# Designing a minibinder against a halobacterial thioredoxin

The target was thioredoxin from Halobacteria.

Target sequence: MTVRLLDFHADWCGPCKTQDPILEELQEELGDAFELQKIDVDEQQDVANQYQVRSLPTLIVESDDGVVDRFVGVTQKEDLEDAISQAAAAA

Starting binder: SEKVERRALMMLRSAYNEENPAFFDVEEFKKSFLKTLSEFESVDDFIDFFDENAELIDKIAEKYGLEDFFEEAYDEKKEIVKIKEELQ

Structure prediction before any mutation:
Amino acid sequence: MTVRLLDFHADWCGPCKTQDPILEELQEELGDAFELQKIDVDEQQDVANQYQVRSLPTLIVESDDGVVDRFVGVTQKEDLEDAISQAAAAA
Amino acid sequence: SEKVERRALMMLRSAYNEENPAFFDVEEFKKSFLKTLSEFESVDDFIDFFDENAELIDKIAEKYGLEDFFEEAYDEKKEIVKIKEELQ
């Protein structure tokens, strides 16, 4: 069971730049527990539409069974850790 | 044109939905939004975009104190789009 963190972002998204260092720290601490997938909504509009992403940043925690959690706006490391741990435990 | 409108709308939604305004870079938003507005190729589409999203724009303007910004952006960028459309 693979846990994925989908980071929907764009170059014009100021708050996304605030999110980036949080994701870097998360990767350093829990990198074996999840795969980070950064999705530029200008390059992958179909994917953003598929997940119904309408504002940025949007973070989605996903397992092979589907979406586990969805966060709109800058999301702190602790909330992402909790969601990833929950997704991994449910596997 | 549809791509420009979708990007502009996503920018507005992102500004409105930011739960902590202290994390929102107002100056980066202003710069990026103005650039996107300049990419409209139809003055009618530009006017329709603002009319269709007037309530959302008003809420963002009140939230961040951007009333003058949106008024000036509309006036200035509408003229640029009009000129560009006439040259085509």
């Amino acid at each position: 069971m693979t846990v994925r963190l989908l980071d929907f972002h764009a170059d014009w998204c100021g708050p996304c730049k605030t999110q980036d260092p949080i994701l870097e720290e998360l990767q350093e601490e829990l990198g074996d527990a999840f795969e980070l997938q950064k999705i530029d909504v200008d390059e992958q509009q179909d994917v953003a539409n598929q997940y119904q992403v309408r504002s940025l940043p949007t973070l989605i925690v996903e397992s092979d069974d589907g979406v586990v959690d969805r966060f709109v706006g800058v999301t702190q490391k602790e909330d992402l850790e909790d969601a990833i741990s929950q997704a991994a435990a449910a596997a | 044109s549809e791509k420009v409108e979708r990007r502009a709308l996503m920018m507005l939604r992102s500004a409105y939905n930011e739960e902590n305004p202290a994390f929102f870079d107002v100056e980066e938003f202003k710069k990026s939004f103005l650039k996107t507005l300049s990419e409209f190729e139809s003055v009618d589409d530009f006017i329709d975009f603002f009319d269709e999203n007037a309530e959302l724009i008003d809420k963002i303007a009140e939230k961040y104190g951007l009333e003058d910004f949106f008024e000036e952006a509309y006036d200035e960028k509408k003229e640029i789009v009009k000129i560009k459309e006439e040259l085509q």

Every structure and every change in binding described here was predicted by computation, and none was observed in an experiment.

## 1. R6Q/S14I

We began in the binder's first helix, with R6Q/S14I. Arg6 grazed the target's Gln45, while Ser14 lay against the target's Leu56 and hydrogen-bonded to its backbone.

With these mutations, the complex was predicted to be less stable. No reliable binding pose emerged. Isoleucine has no hydroxyl to offer a backbone, which was a plausible cause, although Gln6 may have contributed. The starting design remained the parent.

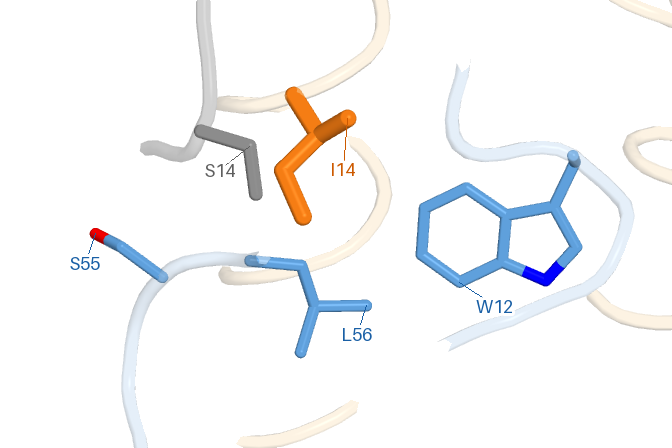
S14I near the target's Trp12, Ser55 and Leu56, with the old side chain in gray, the new one in orange and target residues in blue. Throughout, dashed lines are the polar contacts of just the one model drawn; some don't hold up in repeat predictions, and the text doesn't count them.

## 2. S14T/V26L

Next came S14T/V26L, which changed that same hydrogen-bonding serine along with Val26, a second-helix residue without lasting target contacts.

The prediction was that this candidate bound better. Thr14 kept both interactions with Leu56 and also packed against the target's Trp12, while Leu26 made no lasting contact. Threonine adds a methyl group without giving up the hydroxyl, so it was the likelier contributor. This became the parent.

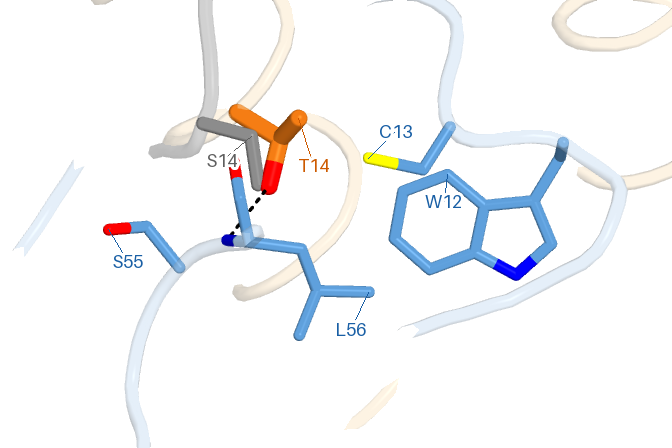
S14T beside the target's Trp12, Cys13, Ser55 and Leu56.

## 3. R6E/R7K

R6E/R7K replaced two neighboring arginines. In the parent, Arg6 rested on the target's Asn49, and Arg7 formed a salt bridge with its Asp42.

When these were introduced, predicted binding stayed about the same. Glu6 hydrogen-bonded to Asn49, and Lys7 preserved the bridge. Position 6 apparently did not need a positive charge, and either basic residue could serve at 7. We kept the parent.

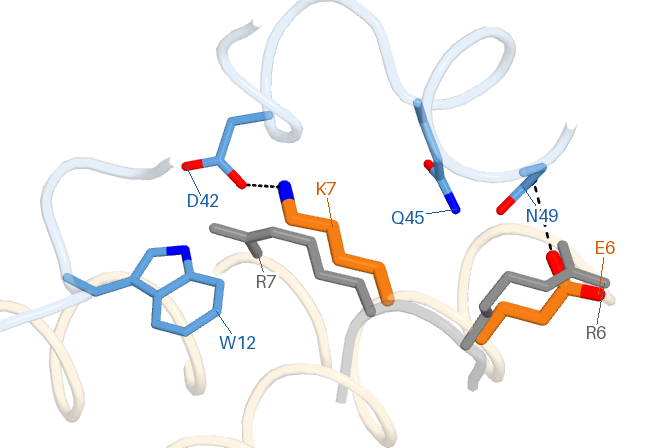
R6E/R7K with the target's Trp12, Asp42, Gln45 and Asn49.

## 4. M10Q/E28L

Now consider M10Q/E28L. The binder's Met10 nestled among the target's Trp12, Val41 and the stretch from Val53 to Leu56. Glu28, in the second helix, also touched Trp12.

The modelled complex was about as stable as before. Both new residues contacted Trp12, and Gln10 traded most of methionine's packing for a hydrogen bond to the Val53 backbone. The binder's Arg6 gained a hydrogen bond to Gln45, while its Ser32 left Trp12. Gains and losses may have cancelled, and the parent stood.

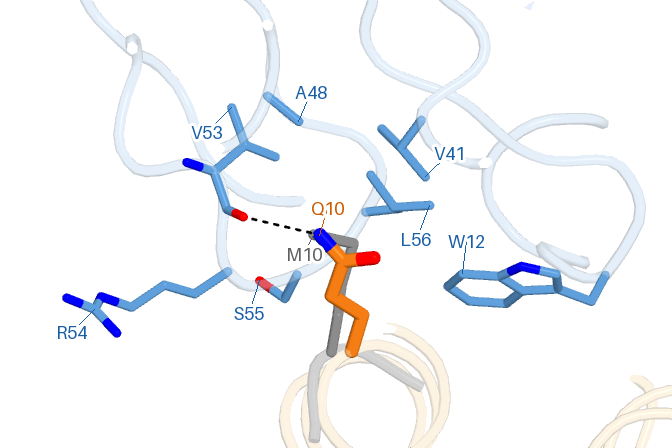
M10Q among the target's Trp12, Val41, Ala48 and Val53 through Leu56.

## 5. M11D/T14R/E18D

M11D/T14R/E18D altered Met11, which packed on the target's Trp12; Thr14, which touched Trp12 and bonded to Leu56; and the loop residue Glu18, which lay on the target's Pro15.

This candidate was predicted to bind far worse, and it had no dependable pose. A carboxylate against an aromatic ring, or a long arginine in threonine's place, could each have disrupted the fit. Neither mutation was isolated, and the parent was unchanged.

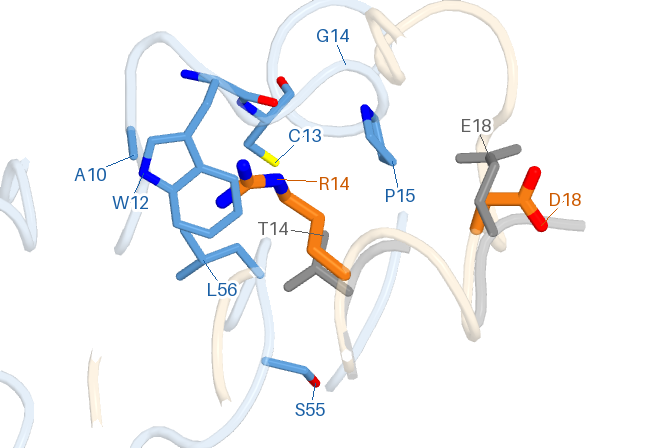
T14R/E18D laid onto the parent's pose, near the target's Trp12 through Pro15, Ser55 and Leu56.

## 6. M10Y/T14I/D25N

In M10Y/T14I/D25N, the residues replaced were the enclosed Met10, the hydrogen-bonding Thr14, and Asp25, a loop residue salt-bridged to the target's Lys17.

With these in place, predicted binding weakened greatly, and the binder could not be placed with confidence. As in the first candidate, isoleucine removed the hydroxyl at 14. Tyrosine may also have crowded methionine's site, and asparagine could not form the bridge. None was carried forward.

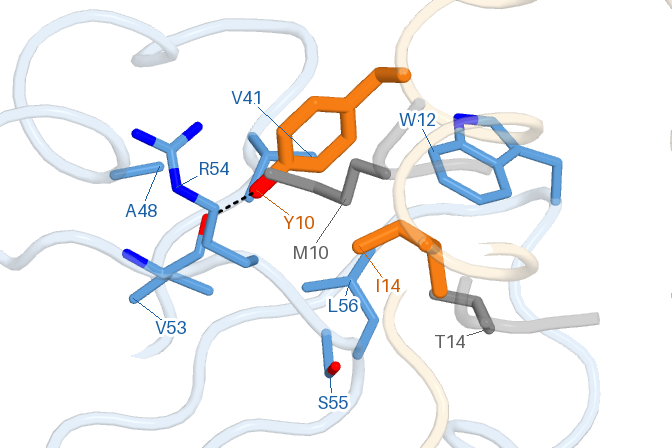
M10Y/T14I facing the target's Trp12, Val41, Ala48 and Val53 through Leu56.

## 7. K3L/F23V

K3L/F23V took us to Lys3, which paired with the target's Asp46, and to the binder's loop, where Phe23 brushed the target's Gly14.

The computed stability of the complex hardly moved. Leu3 packed on Gln45, and Val23 lightly touched the target's Gly14 and Thr18. The salt bridge seemed dispensable, perhaps because new packing offset its loss. We stayed with the parent.

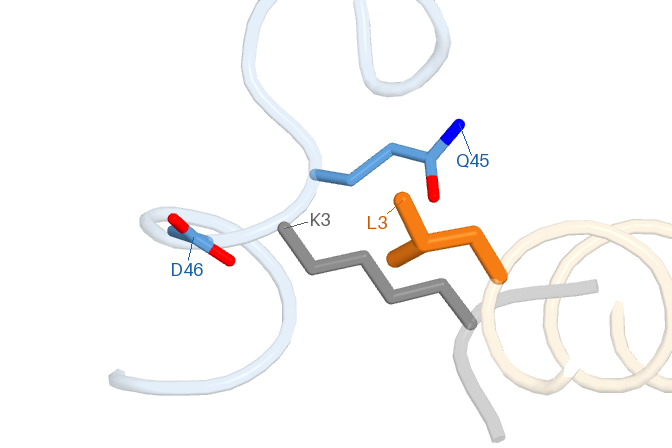
K3L next to the target's Gln45 and Asp46.

## 8. E18D/F24W

E18D/F24W changed two binder loop residues, Glu18 and Phe24, both of which rested on the target's Pro15.

The prediction here was much better binding. Asp18 still touched Pro15, while Trp24 covered both Pro15 and the target's Gly14. Glycine leaves its backbone accessible, and proline stacks well against aromatic rings, so the broader indole probably accounted for the gain. The pair went forward together in the new parent.

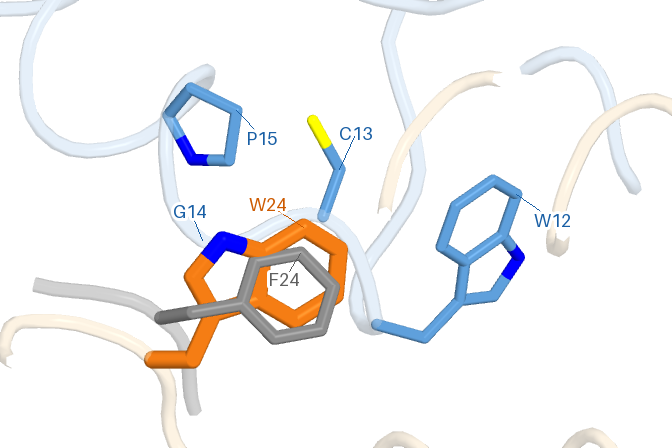
F24W with the target's Trp12, Cys13, Gly14 and Pro15.

## 9. R6F/R13N/D18Q

Then came R6F/R13N/D18Q. The binder's Arg6 touched Asn49, its Asp18 touched Pro15, and its Arg13 lay against the target's Arg54, bringing like charges together.

Once these were introduced, predicted binding improved. Phe6 spread across the target's Gln45, Ala48 and Asn49. Asn13 hydrogen-bonded to the Arg54 backbone and packed on Ser55, and Gln18 stayed on Pro15. The binder's Lys3 swapped its salt bridge for a backbone hydrogen bond with Gln45. Broader packing and relief of repulsion could both have helped, and this became the parent.

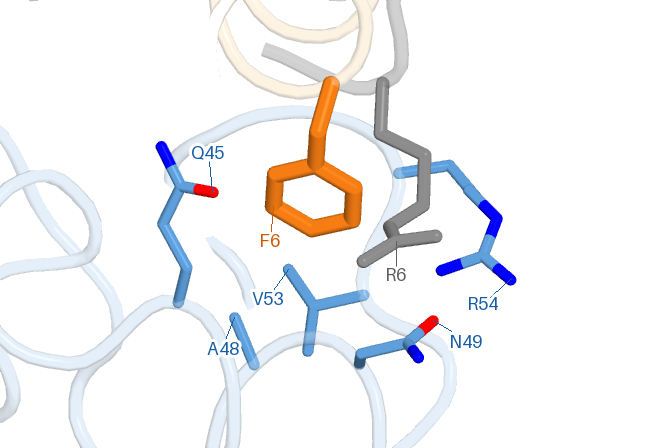
R6F beside the target's Gln45, Ala48, Asn49, Val53 and Arg54.

## 10. F6R/M11P/W24F

F6R/M11P/W24F replaced Phe6 on the target's Gln45–Asn49 patch, Met11 on its Trp12, and Trp24 on its Gly14 and Pro15.

The complex was predicted to be far less stable, with no trustworthy pose. Arg6 and Phe24 had both been compatible with a pose earlier, which cast suspicion on Pro11, since proline interrupts a helix's backbone hydrogen bonding. The parent was retained.

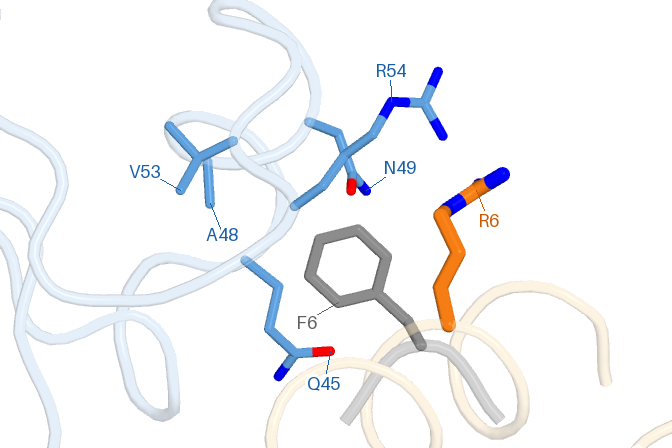
F6R shown with the target's Gln45, Ala48, Asn49, Val53 and Arg54.

## 11. M10F/T14S/W24F

M10F/T14S/W24F involved Met10 in its hollow beside the target's Trp12, Thr14 at the Leu56 backbone, and again Trp24 over Gly14 and Pro15.

This combination was expected to bind far worse, and no convincing pose was found. As with tyrosine, a rigid ring at 10 may not have fitted where flexible methionine and glutamine did, though the other mutations also trimmed contacting side chains. The parent stood.

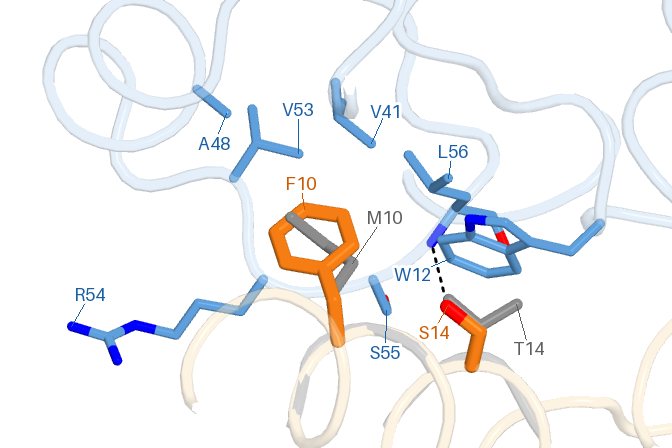
M10F/T14S among the target's Trp12, Val41, Ala48 and Val53 through Leu56.

## 12. T14S/W24F

T14S/W24F repeated two of those mutations, leaving Met10 alone. Remember that the binder's Thr14 touched Trp12 as well as Leu56, and its Trp24 covered Gly14 and Pro15.

With this pair, predicted binding again fell sharply. Ser14 kept the hydrogen bond but lost Trp12, and Phe24 made no lasting contact. The binder's Phe23 picked up the target's Pro15, Thr18 and Val74, evidently without compensating. Because a pose survived here, Phe10 was implicated in its earlier disappearance. We kept the parent.

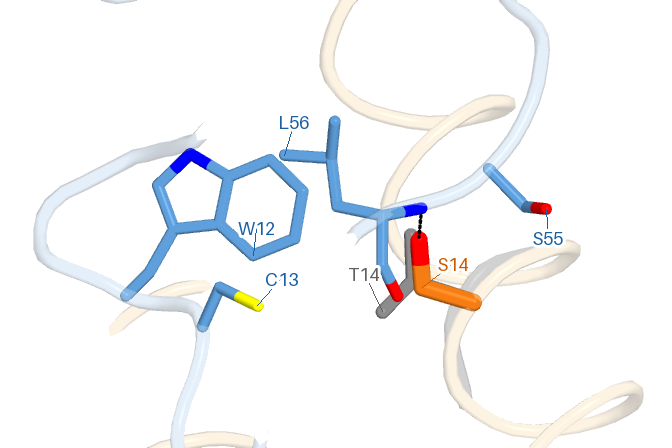
T14S near the target's Trp12, Cys13, Ser55 and Leu56.

## 13. F29H/E55D/D75E

F29H/E55D/D75E reached further along the binder. Phe29, in the second helix, only skimmed the target's Trp12. Glu55 and Asp75, in the third and fourth helices, had no persistent target contacts.

The modelled complex became more stable. His29 packed on Trp12, while the two acidic replacements stayed out of contact. The binder's Arg7 also reached Trp12, and its Phe23 gained packing and a backbone hydrogen bond with the target's Thr18. Meanwhile, Thr14 lost its packing on Leu56, and Ser32 loosened from Trp12. Histidine may have allowed a small, favorable reseating, though it was not tested alone. This became the parent.

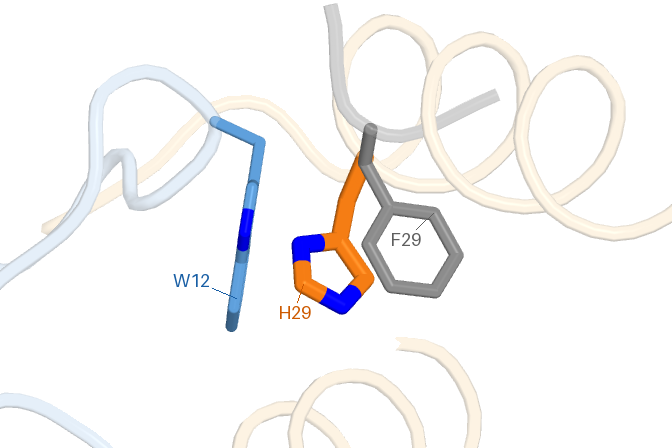
F29H beside the target's Trp12.

## 14. R7I/H29F

R7I/H29F changed two binder residues that lay against the target's Trp12: His29, and Arg7, which also bridged to Asp42.

The prediction was far worse binding. Ile7 touched Val41 and Gln45 instead, and Phe29 only grazed Trp12. Other second-helix residues returned to Trp12, but the binder's Phe23 lost the target's Thr18 and Val74. Losing the salt bridge probably compounded the effect of undoing His29. The parent was unchanged.

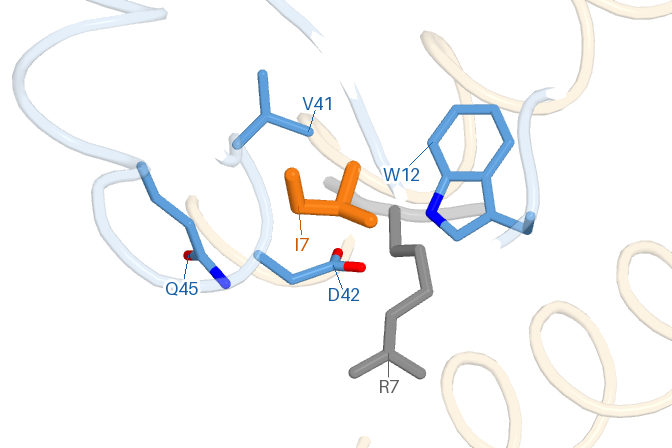
R7I with the target's Trp12, Val41, Asp42 and Gln45.

## 15. E2K/M11L/N17M

E2K/M11L/N17M lay wholly in the first helix. Glu2 brushed the target's Gln45, Met11 packed on its Trp12, and Asn17 hydrogen-bonded to its Ser55.

When these were introduced, predicted binding weakened. Lys2 and Leu11 made much the same contacts as their predecessors, but Met17 only skimmed the target's Ser55 and Val72. The missing hydrogen bond was the most evident explanation, and we kept the parent.

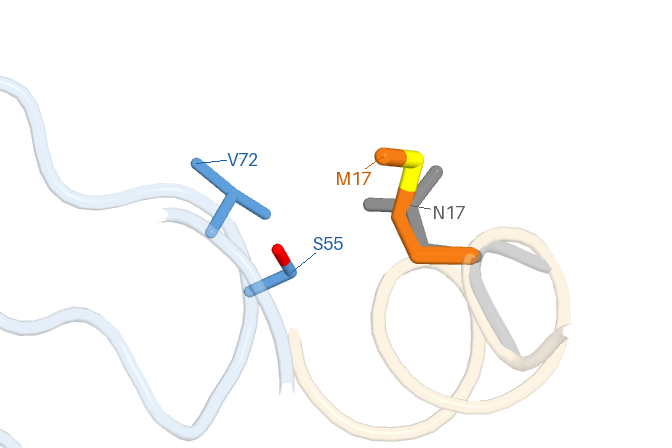
N17M near the target's Ser55 and Val72.

## 16. F6M/R7A

F6M/R7A replaced Phe6, now on the target's Gln45 and Asn49, and Arg7, on its Trp12 and Asp42.

The complex was computed to be less stable. Met6 held only Asn49, Ala7 scarcely reached Gln45, and the binder's Phe23 again lost Thr18 and Val74. Both candidates lacking a positive charge at 7 had fared worse, suggesting that the bridge mattered, although each carried a second mutation. The parent stood.

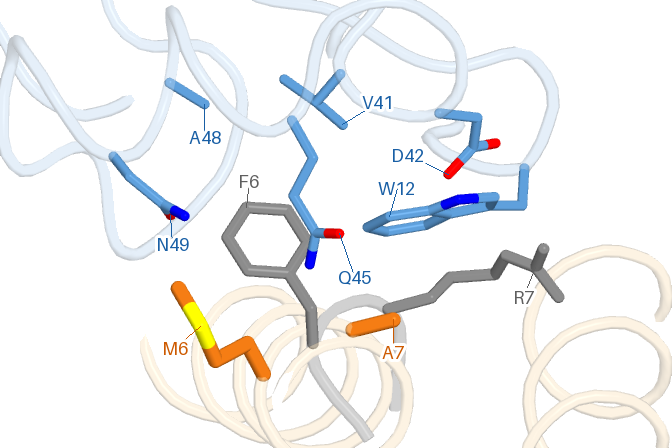
F6M/R7A facing the target's Trp12, Val41, Asp42, Gln45, Ala48 and Asn49.

## 17. F23L/S32T

In F23L/S32T, the binder's Phe23 had been packing on the target's Thr18 and Val74, with a backbone hydrogen bond to Thr18. Its Ser32 was just within reach of Trp12.

This candidate was predicted to bind far worse. Leu23 kept only the Thr18 packing, and Thr32 settled on Trp12 while Arg7 lost it. Valine had been tolerated at 23 when that position made little contact, so the ring may have mattered only once the loop engaged. Thr32 could also have disturbed the fit. Neither mutation was kept.

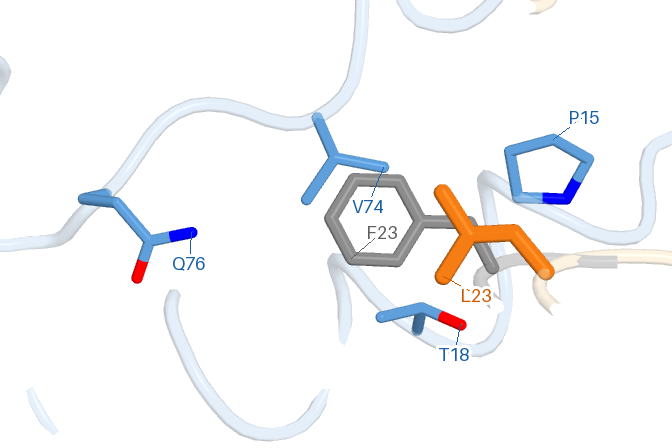
F23L with the target's Pro15, Thr18, Val74 and Gln76.

## The best design and what the target wanted

The best design was candidate 13, which carried R6F/R13N/S14T/E18Q/F24W/V26L/F29H/E55D/D75E relative to the start. It had a confidently modelled interface and was predicted to bind far better than the starting design.

Final binder: SEKVEFRALMMLNTAYNQENPAFWDLEEHKKSFLKTLSEFESVDDFIDFFDENADLIDKIAEKYGLEDFFEEAYEEKKEIVKIKEELQ

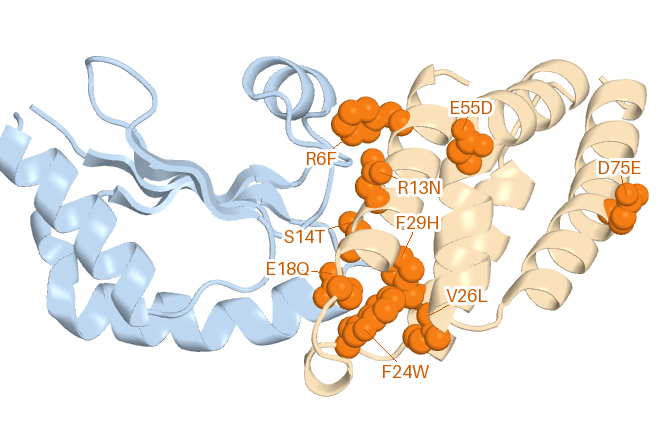
The final complex, with the target in pale blue, the binder in pale orange and the side chains that differ from the start as orange spheres.

So what did the predictions favor? At the center, they favored surrounding the target's Trp12 with the binder's Arg7, Met10, Met11, Thr14 and His29. Position 10 suited a flexible, unbranched side chain, 14 a small one with both hydroxyl and methyl, and 7 a positive charge for the target's Asp42.

Along the target's Arg54–Ser55 loop, they favored neutral hydrogen-bonding partners, the binder's Asn13 and Asn17. Around the edges, they favored aromatic rings: Trp24 over the target's Gly14 and Pro15, Phe23 against its Thr18 and Val74, and Phe6 on its Gln45 and Asn49.

Since mutations always came in groups, these preferences remained inferences. On that footing, the predictions argued against rings at binder position 10, aspartate or proline at 11, losing the hydroxyl at 14 or the charge at 7, and shrinking the tryptophan at 24.